Target, a Rap1a immunity protein domain-containing protein from Hyphomicrobiales: MLQVKTLALASLIALSATQGYAQSQPEPSPQMAEFFAFDREAQEAFIGNGINMIGVVASQTASDIARCMNSWYSADSESQREKHAEIIDAMRRLPQYQPAAIVLAVVEKHCGKFERDE

Starting nanobody: QVQLQESGGGLVQAGGSLRLSCTASGRTSGINAMGWFRQAPGKDREFVAAINLFGTFTDNAGSVKGRFTISRDNAKNTVYLQMNSLKPEDTAVYYCAASNWFFSTSPEQYQYWGQGTQVTVSS

The predicted pose of the binder on its target:
């Protein structure tokens, strides 16, 4: 009787620990975990640099996307912070992806997708 | 640091033409866009024209479309504003500006500014 109660308690502890881990959000990618370790200023700088790189490419290859990105992102500093917050929220929902992939996905959501080879 | 040197301003009659030049020097490796802005007395600084790093993407303010053309010569680190069919309302101080952003029509997105050159268009 004592061994049965001890086994049942150990099973409940093991189930609780396993259930807690099993209900967690997807494991962050190594790059996303590193991104979340940065302070907010560094996170916003990363996002801004990523958007700027996308804009450099778009201004040469996809002028409609570049024009949209200017209107959407580059209007003023307060609007930029709102776009950074949207992207950080997306990163929290999709932590298994790389940060740069989420930046691109949000830009494409707002300004259209770059053409891809088939 | 980046230094911007404007030239080519002056007095011109209405209907005339003028070409502004702006040469960038110093640590220019981070510059992705250049532009022209203007400010008339008692008015806010306004966008005139901008050009991307490679000269392949430009935009102009509606008030100057068809009359002003922005271009660049990367061998000389120089951006030009060709101003044709000038009107008295084009009278302003014209500023060259440079940005780390890929492109912008907003003056707050430009980090480097020249001292300005006066353009006066007489009736």
């Amino acid at each position: 009787m004592l061994q049965v109660k001890t086994l049942a308690l150990a099973s409940l502890i093991a189930l609780s620990a396993t259930q807690g881990y099993a209900q967690s959000q997807p494991e962050p990618s190594p790059q996303m975990a590193e991104f979340f370790a940065f302070d907010r200023e560094a996170q916003e700088a990363f996002i801004g640099n990523g958007i700027n790189m996308i804009g450099v490419v778009a201004s040469q290859t996809a002028s409609d996307i570049a024009r949209c990105m200017n209107s959407w992102y580059s209007a003023d500093s307060e609007s930029q912070r709102e776009k950074h917050a949207e992207i950080i929220d997306a990163m929290r929902r999709l932590p298994q992806y790389q940060p740069a992939a989420i930046v691109l996905a949000v830009v494409e959501k707002h300004c259209g997708k770059f053409e891809r080879d088939e | 640091q980046v230094q911007l040197q404007e030239s080519g301003g002056g007095l011109v009659q209405a209907g005339g033409s003028l070409r502004l030049s702006c040469t960038a020097s110093g640590r220019t490796s981070g510059i992705n866009a250049m532009g022209w802005f203007r400010q008339a007395p008692g008015k806010d600084r306004e966008f005139v024209a901008a050009i991307n790093l490679f000269g392949t993407f430009t935009d102009n303010a509606g008030s100057v479309k068809g009359r002003f053309t922005i271009s660049r010569d990367n061998a000389k680190n120089t951006v030009y504003l060709q101003m044709n069919s000038l009107k008295p309302e084009d009278t302003a101080v014209y500023y060259c500006a440079a940005s780390n952003w890929f492109f912008s029509t907003s003056p707050e997105q430009y980090q480097y500014w020249g001292q300005g050159t006066q353009v006066t268009v007489s009736s």

The site is mostly helical and spans target Gly48 to Gln80. The binder's CDR2 lies against target Ser59 to Arg67, while CDR3 sets three aromatic residues, Trp101, Phe102 and Phe103, around target Asn52, Met69, Asn70 and Tyr73. Numbering is sequential along each chain, with no antibody scheme. All structures and binding outcomes here come from a predictive model, not from measurement.

## Design 1

Swapping binder Thr56 to Asp, Trp101 to Phe and Gln111 to Asp greatly increases predicted affinity. The smaller ring at 101 trades target Gly48 for Ile51, plausibly a better hydrophobic partner, and keeps Asn52 and Tyr73. Asp56 hydrogen-bonds to target Gln60, which threonine only grazed, while position 111 makes no lasting contact. Their contributions cannot be separated, and all three enter the baseline.

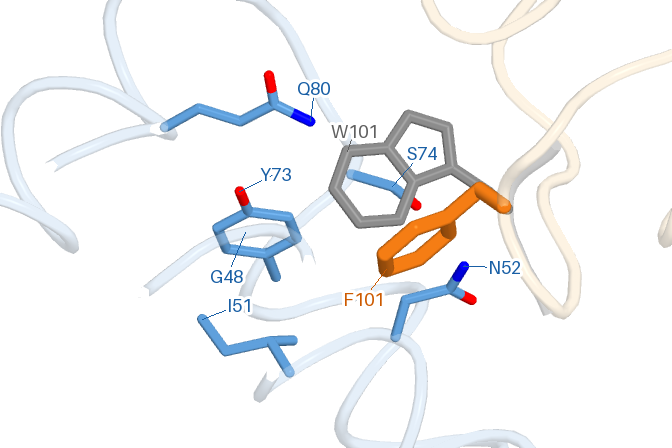
Trp101 to Phe, old side chain gray and new orange, with target Gly48, Ile51, Asn52 and Tyr73 in blue. The close-ups each come from a single predicted structure, whose polar contacts are dashed; the text follows the consensus of the predictions, so the two can differ.

## Design 2

Asn100 to Leu, Phe101 to Met and Ser104 to His are strongly disfavored by the calculation. In the baseline, the Asn100 backbone bonds to target Asn52, and Phe101 rests against target Ile51, Asn52 and Tyr73. Losing that ring may matter, but the model cannot place this variant reliably. The baseline stays.

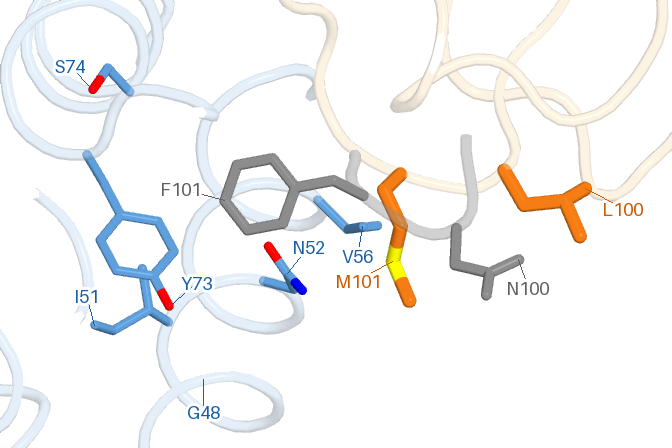
Phe101 to Met and Asn100 to Leu near target Ile51, Asn52 and Tyr73.

## Design 3

With Thr58 to Trp and Phe103 to Asp, predicted binding is much weaker, and neither swap is kept. Thr58 had a backbone bond to target Arg67, and Phe103 covered target Asn70. No dependable pose emerges, so crowding at 58 and a poorly hydrated charge at 103 are only possibilities.

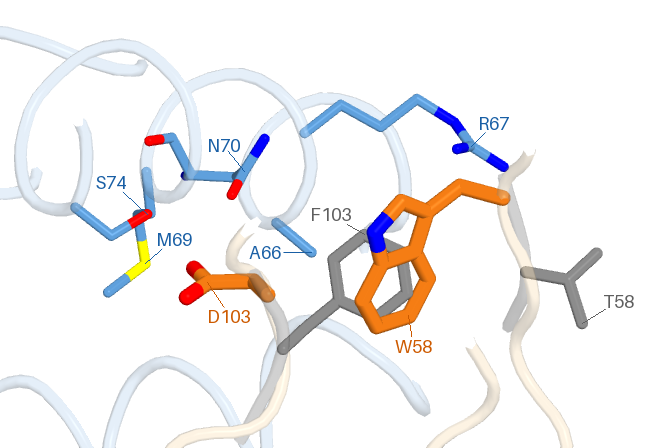
Phe103 to Asp and Thr58 to Trp, overlaid on the baseline pose by target Arg67 and Asn70.

## Design 4

Phe102 to Tyr, Ser106 to Arg and Glu108 to Lys are predicted to impair binding. Tyr102 bonds to the target backbone at Ala66 and Asn70 but loses packing, including against Met69, suggesting that this pocket prefers a nonpolar ring. Arg106 gives up serine's bonds to target Ser74 and Ala75, and Lys108 leaves target Asp76 and Ser77. The baseline is unchanged.

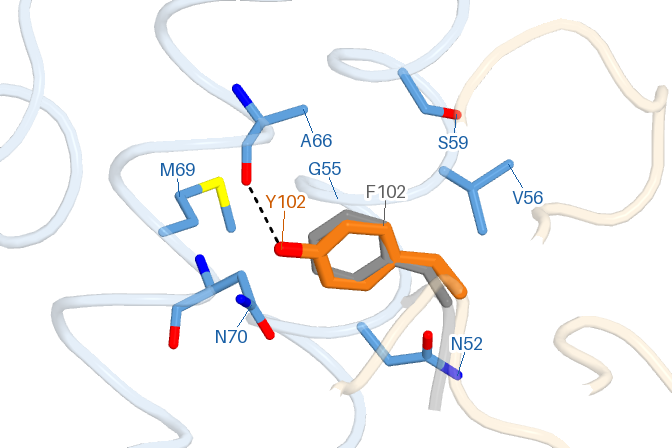
Phe102 to Tyr among target Gly55, Val56, Ala66, Met69 and Asn70.

## Design 5

Thr105 to Ile with Ser106 to Asp sharply decreases predicted affinity, so both are dropped. Thr105 had hydrogen-bonded to target Asn70, and Ser106 to the target backbone at Ser74 and Ala75. Removing both hydroxyls may undo this network, though the new arrangement is too uncertain to tell.

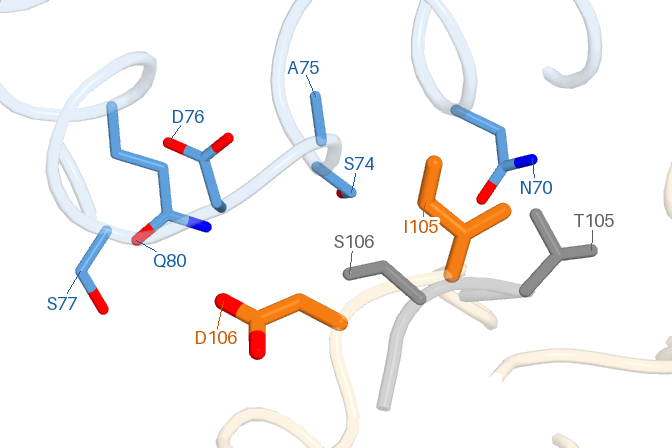
Ser106 to Asp and Thr105 to Ile beside target Asn70, Ser74, Ala75 and Asp76.

## Design 6

Ser29 to Phe and Glu108 to Asp are favored by the calculation, and both join the baseline. Position 29, in CDR1, has no steady target contact before or after. Glu108 lay against target Asp76 and bonded to the Ser77 backbone, whereas the shorter Asp108 only brushes Ser77. Binder Phe54 gains packing against target Val56, but the contacts do not clearly explain the gain.

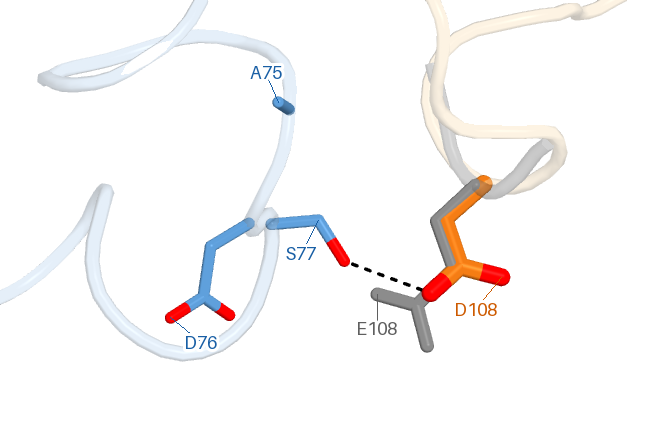
Glu108 to Asp near target Ala75, Asp76 and Ser77.

## Design 7

A design with Phe101 to Trp and Asp108 to Arg is less likely to bind, by the model. Trp101 keeps target Ile51, Asn52 and Tyr73 but loses Ser74, and Arg108 merely skims target Ala75 and Asp76. Binder Asp56 also loses its bond to target Gln60, so the larger ring may shift the fit. The baseline holds.

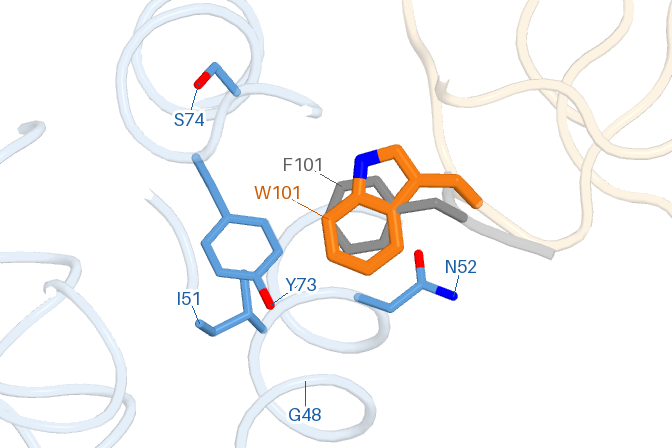
Phe101 to Trp with target Ile51, Asn52, Tyr73 and Ser74.

## Design 8

Asn100 to His and Phe103 to Tyr are predicted to improve binding. His100 preserves the backbone bond to target Asn52. Tyr103 retains its contacts with target Asn70 and Ser74 and now reaches Ala66. Elsewhere, binder Asp59 forms a salt bridge with target Arg67. Wider packing and this charge pair may account for the gain, and both swaps carry forward.

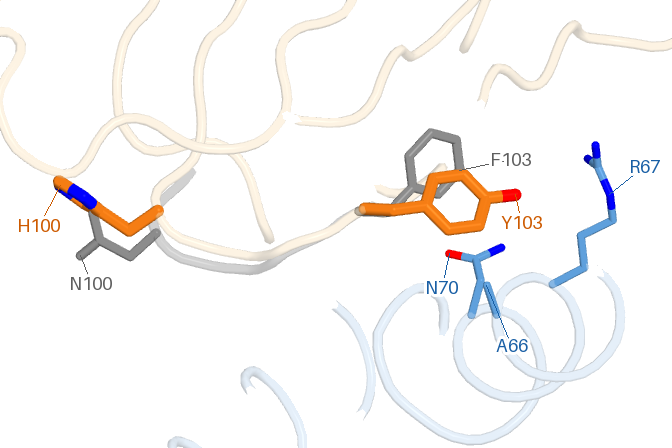
Phe103 to Tyr and Asn100 to His, with target Ala66, Arg67 and Asn70.

## Design 9

After Phe54 to Trp, Asp59 to Thr and Asp108 to Glu, predicted binding is far weaker. The old residues touched target Gln60, Arg67 and Ser77, respectively, and the variant has no trustworthy pose. Neutral threonine cannot keep the salt bridge, which is one possible cause. None is kept.

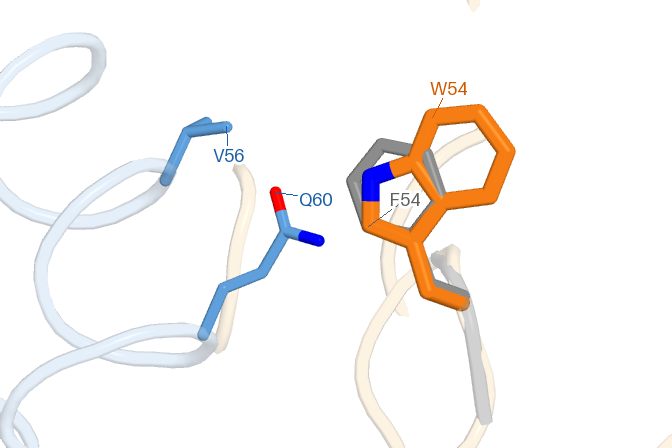
Phe54 to Trp, overlaid on the baseline pose near target Val56 and Gln60.

## Design 10

Asp56 to Ser and Thr58 to Arg decrease predicted affinity, leaving the baseline in place. Position 56 still grazes target Ser59 and Gln60, and 58 keeps its backbone bond to target Arg67, but binder Tyr103 loses target Ala66. A more positive CDR2 may sit less comfortably beside that arginine.

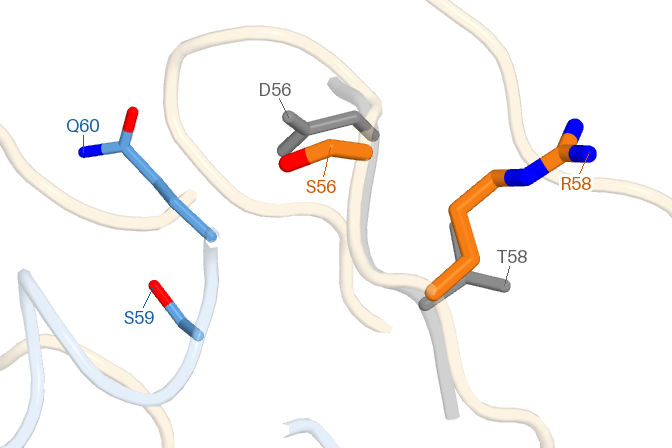
Asp56 to Ser and Thr58 to Arg, with target Ser59 and Gln60.

## Design 11

Phe57 to Tyr and Asp59 to Pro are heavily disfavored by the calculation and are discarded. Phe57 had spanned target Ser59, Ser63, Ala66 and Arg67. An added hydroxyl may fit poorly there, while proline removes the salt-bridging charge and restricts the backbone. Without a reliable pose, both explanations are conjecture.

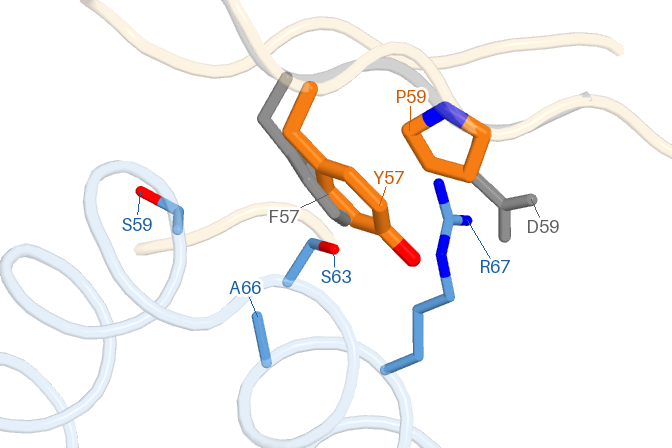
Phe57 to Tyr and Asp59 to Pro, overlaid on the baseline pose by target Ser63, Ala66 and Arg67.

## Design 12

Reverting Asp56 to Thr, Phe101 to Trp and Tyr103 to Phe is predicted to impair binding severely. Position 56 stays peripheral, Trp101 exchanges target Ser74 for Gly48, and Phe103 loses target Ala66 and Ser74. Binder Thr58 and Asp59 both lose their bonds to target Arg67, suggesting that the two loops settle together. The baseline stands.

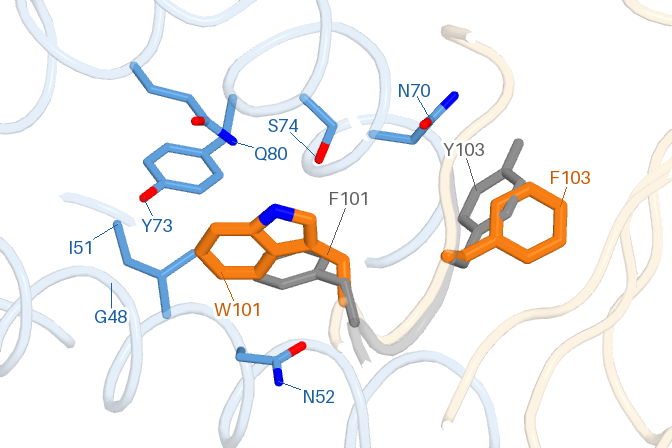
Phe101 to Trp and Tyr103 to Phe among target Gly48, Asn52, Asn70, Tyr73 and Ser74.

## Design 13

Thr58 to Leu and Asp108 to Pro give weaker predicted binding and are not retained. Leu58 loses the backbone bond to target Arg67, and Pro108, lacking a polar side chain, loses the bond to target Ser77. Binder Asn52 also stops bonding to target Ser59, consistent with a generally looser fit.

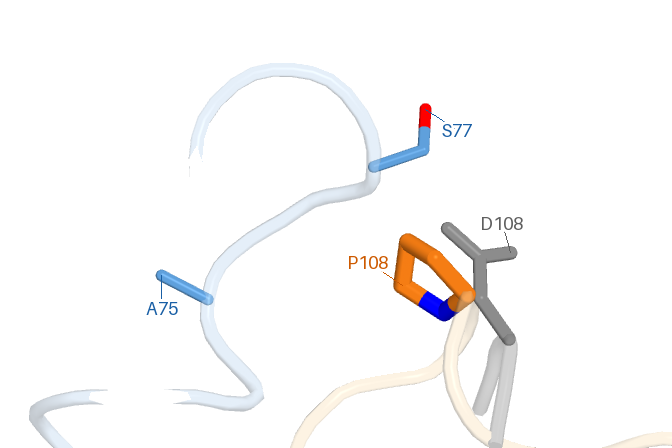
Asp108 to Pro beside target Ala75 and Ser77.

## Design 14

With Asp56 to Asn, Tyr103 to Phe and Ser104 to Ala, predicted affinity decreases. Asn56 gains a bond to target Gln60, but Ala104 lacks the hydroxyl that bonded to the target Ser74 backbone. As in design 12, Phe103 loses target Ala66 and the salt bridge disappears, which points to a role for tyrosine without isolating it. The baseline remains.

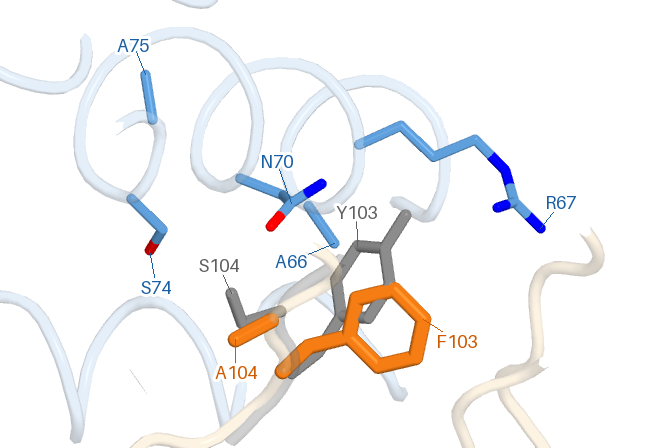
Tyr103 to Phe and Ser104 to Ala near target Ala66, Asn70 and Ser74.

## Design 15

Phe101 to Thr and Ser104 to Gln make the nanobody much less likely to bind, by the model. Threonine probably cannot cover target Asn52, Tyr73 and Ser74 as the ring did, and glutamine may be too long for serine's bond to target Ser74. The pose is unresolved, and both swaps are dropped.

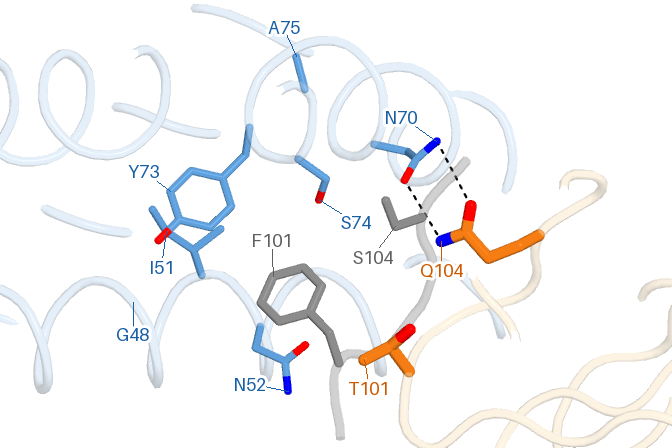
Phe101 to Thr and Ser104 to Gln with target Asn52, Tyr73 and Ser74.

## Design 16

Tyr103 to Gln and Asp108 to Leu leave predicted binding far weaker. They remove the ring lying on target Ala66 and Asn70 and the carboxylate near target Ser77. Either loss could matter, as the model finds no convincing placement. Neither carries forward.

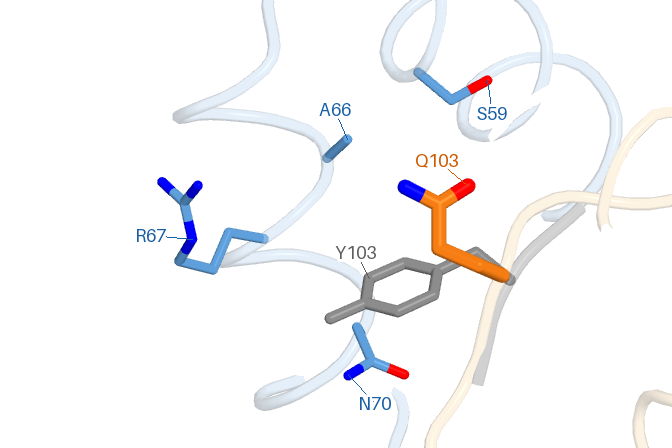
Tyr103 to Gln near target Ala66, Arg67 and Asn70.

## Final design

Design 8 is the best overall, with far stronger predicted binding than the start. It combines the swaps of designs 1, 6 and 8.

Final sequence: QVQLQESGGGLVQAGGSLRLSCTASGRTFGINAMGWFRQAPGKDREFVAAINLFGDFTDNAGSVKGRFTISRDNAKNTVYLQMNSLKPEDTAVYYCAASHFFYSTSPDQYDYWGQGTQVTVSS

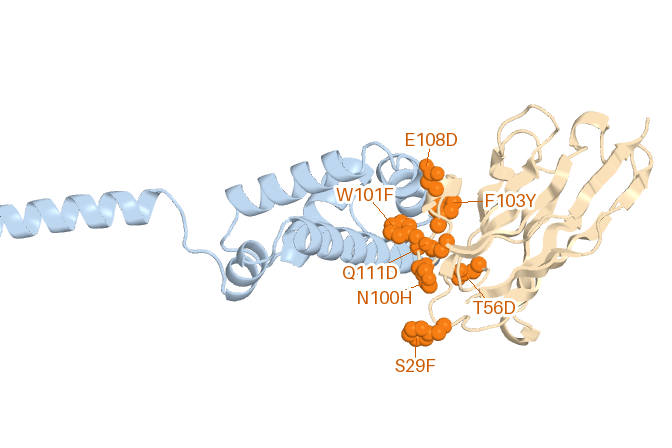
The final complex, target pale blue and binder pale orange, with side chains that differ from the start as orange spheres.

## What this target wants

The predictions favor an aromatic core in CDR3: Phe101 against target Asn52 and Tyr73, Phe102 among target Gly55, Val56, Ala66 and Met69, and Tyr103 over target Ala66 and Asn70. Beside it, they favor His100, small hydroxyl residues at 104 to 106 and a short acid at 108, with Gln109 bonding to target Gln80. In CDR2, they favor Phe54 and Phe57 for packing, Asn52 bonding to target Ser59, and Thr58 and Asp59 holding target Arg67.

Designs are disfavored when they remove a ring at 101 or 103, enlarge the one at 101, strip the hydroxyls at 104 to 106, lose the acid at 59, or put positive charge at 58, 106 or 108. Every swap comes with at least one other, so these preferences for single positions remain inferences.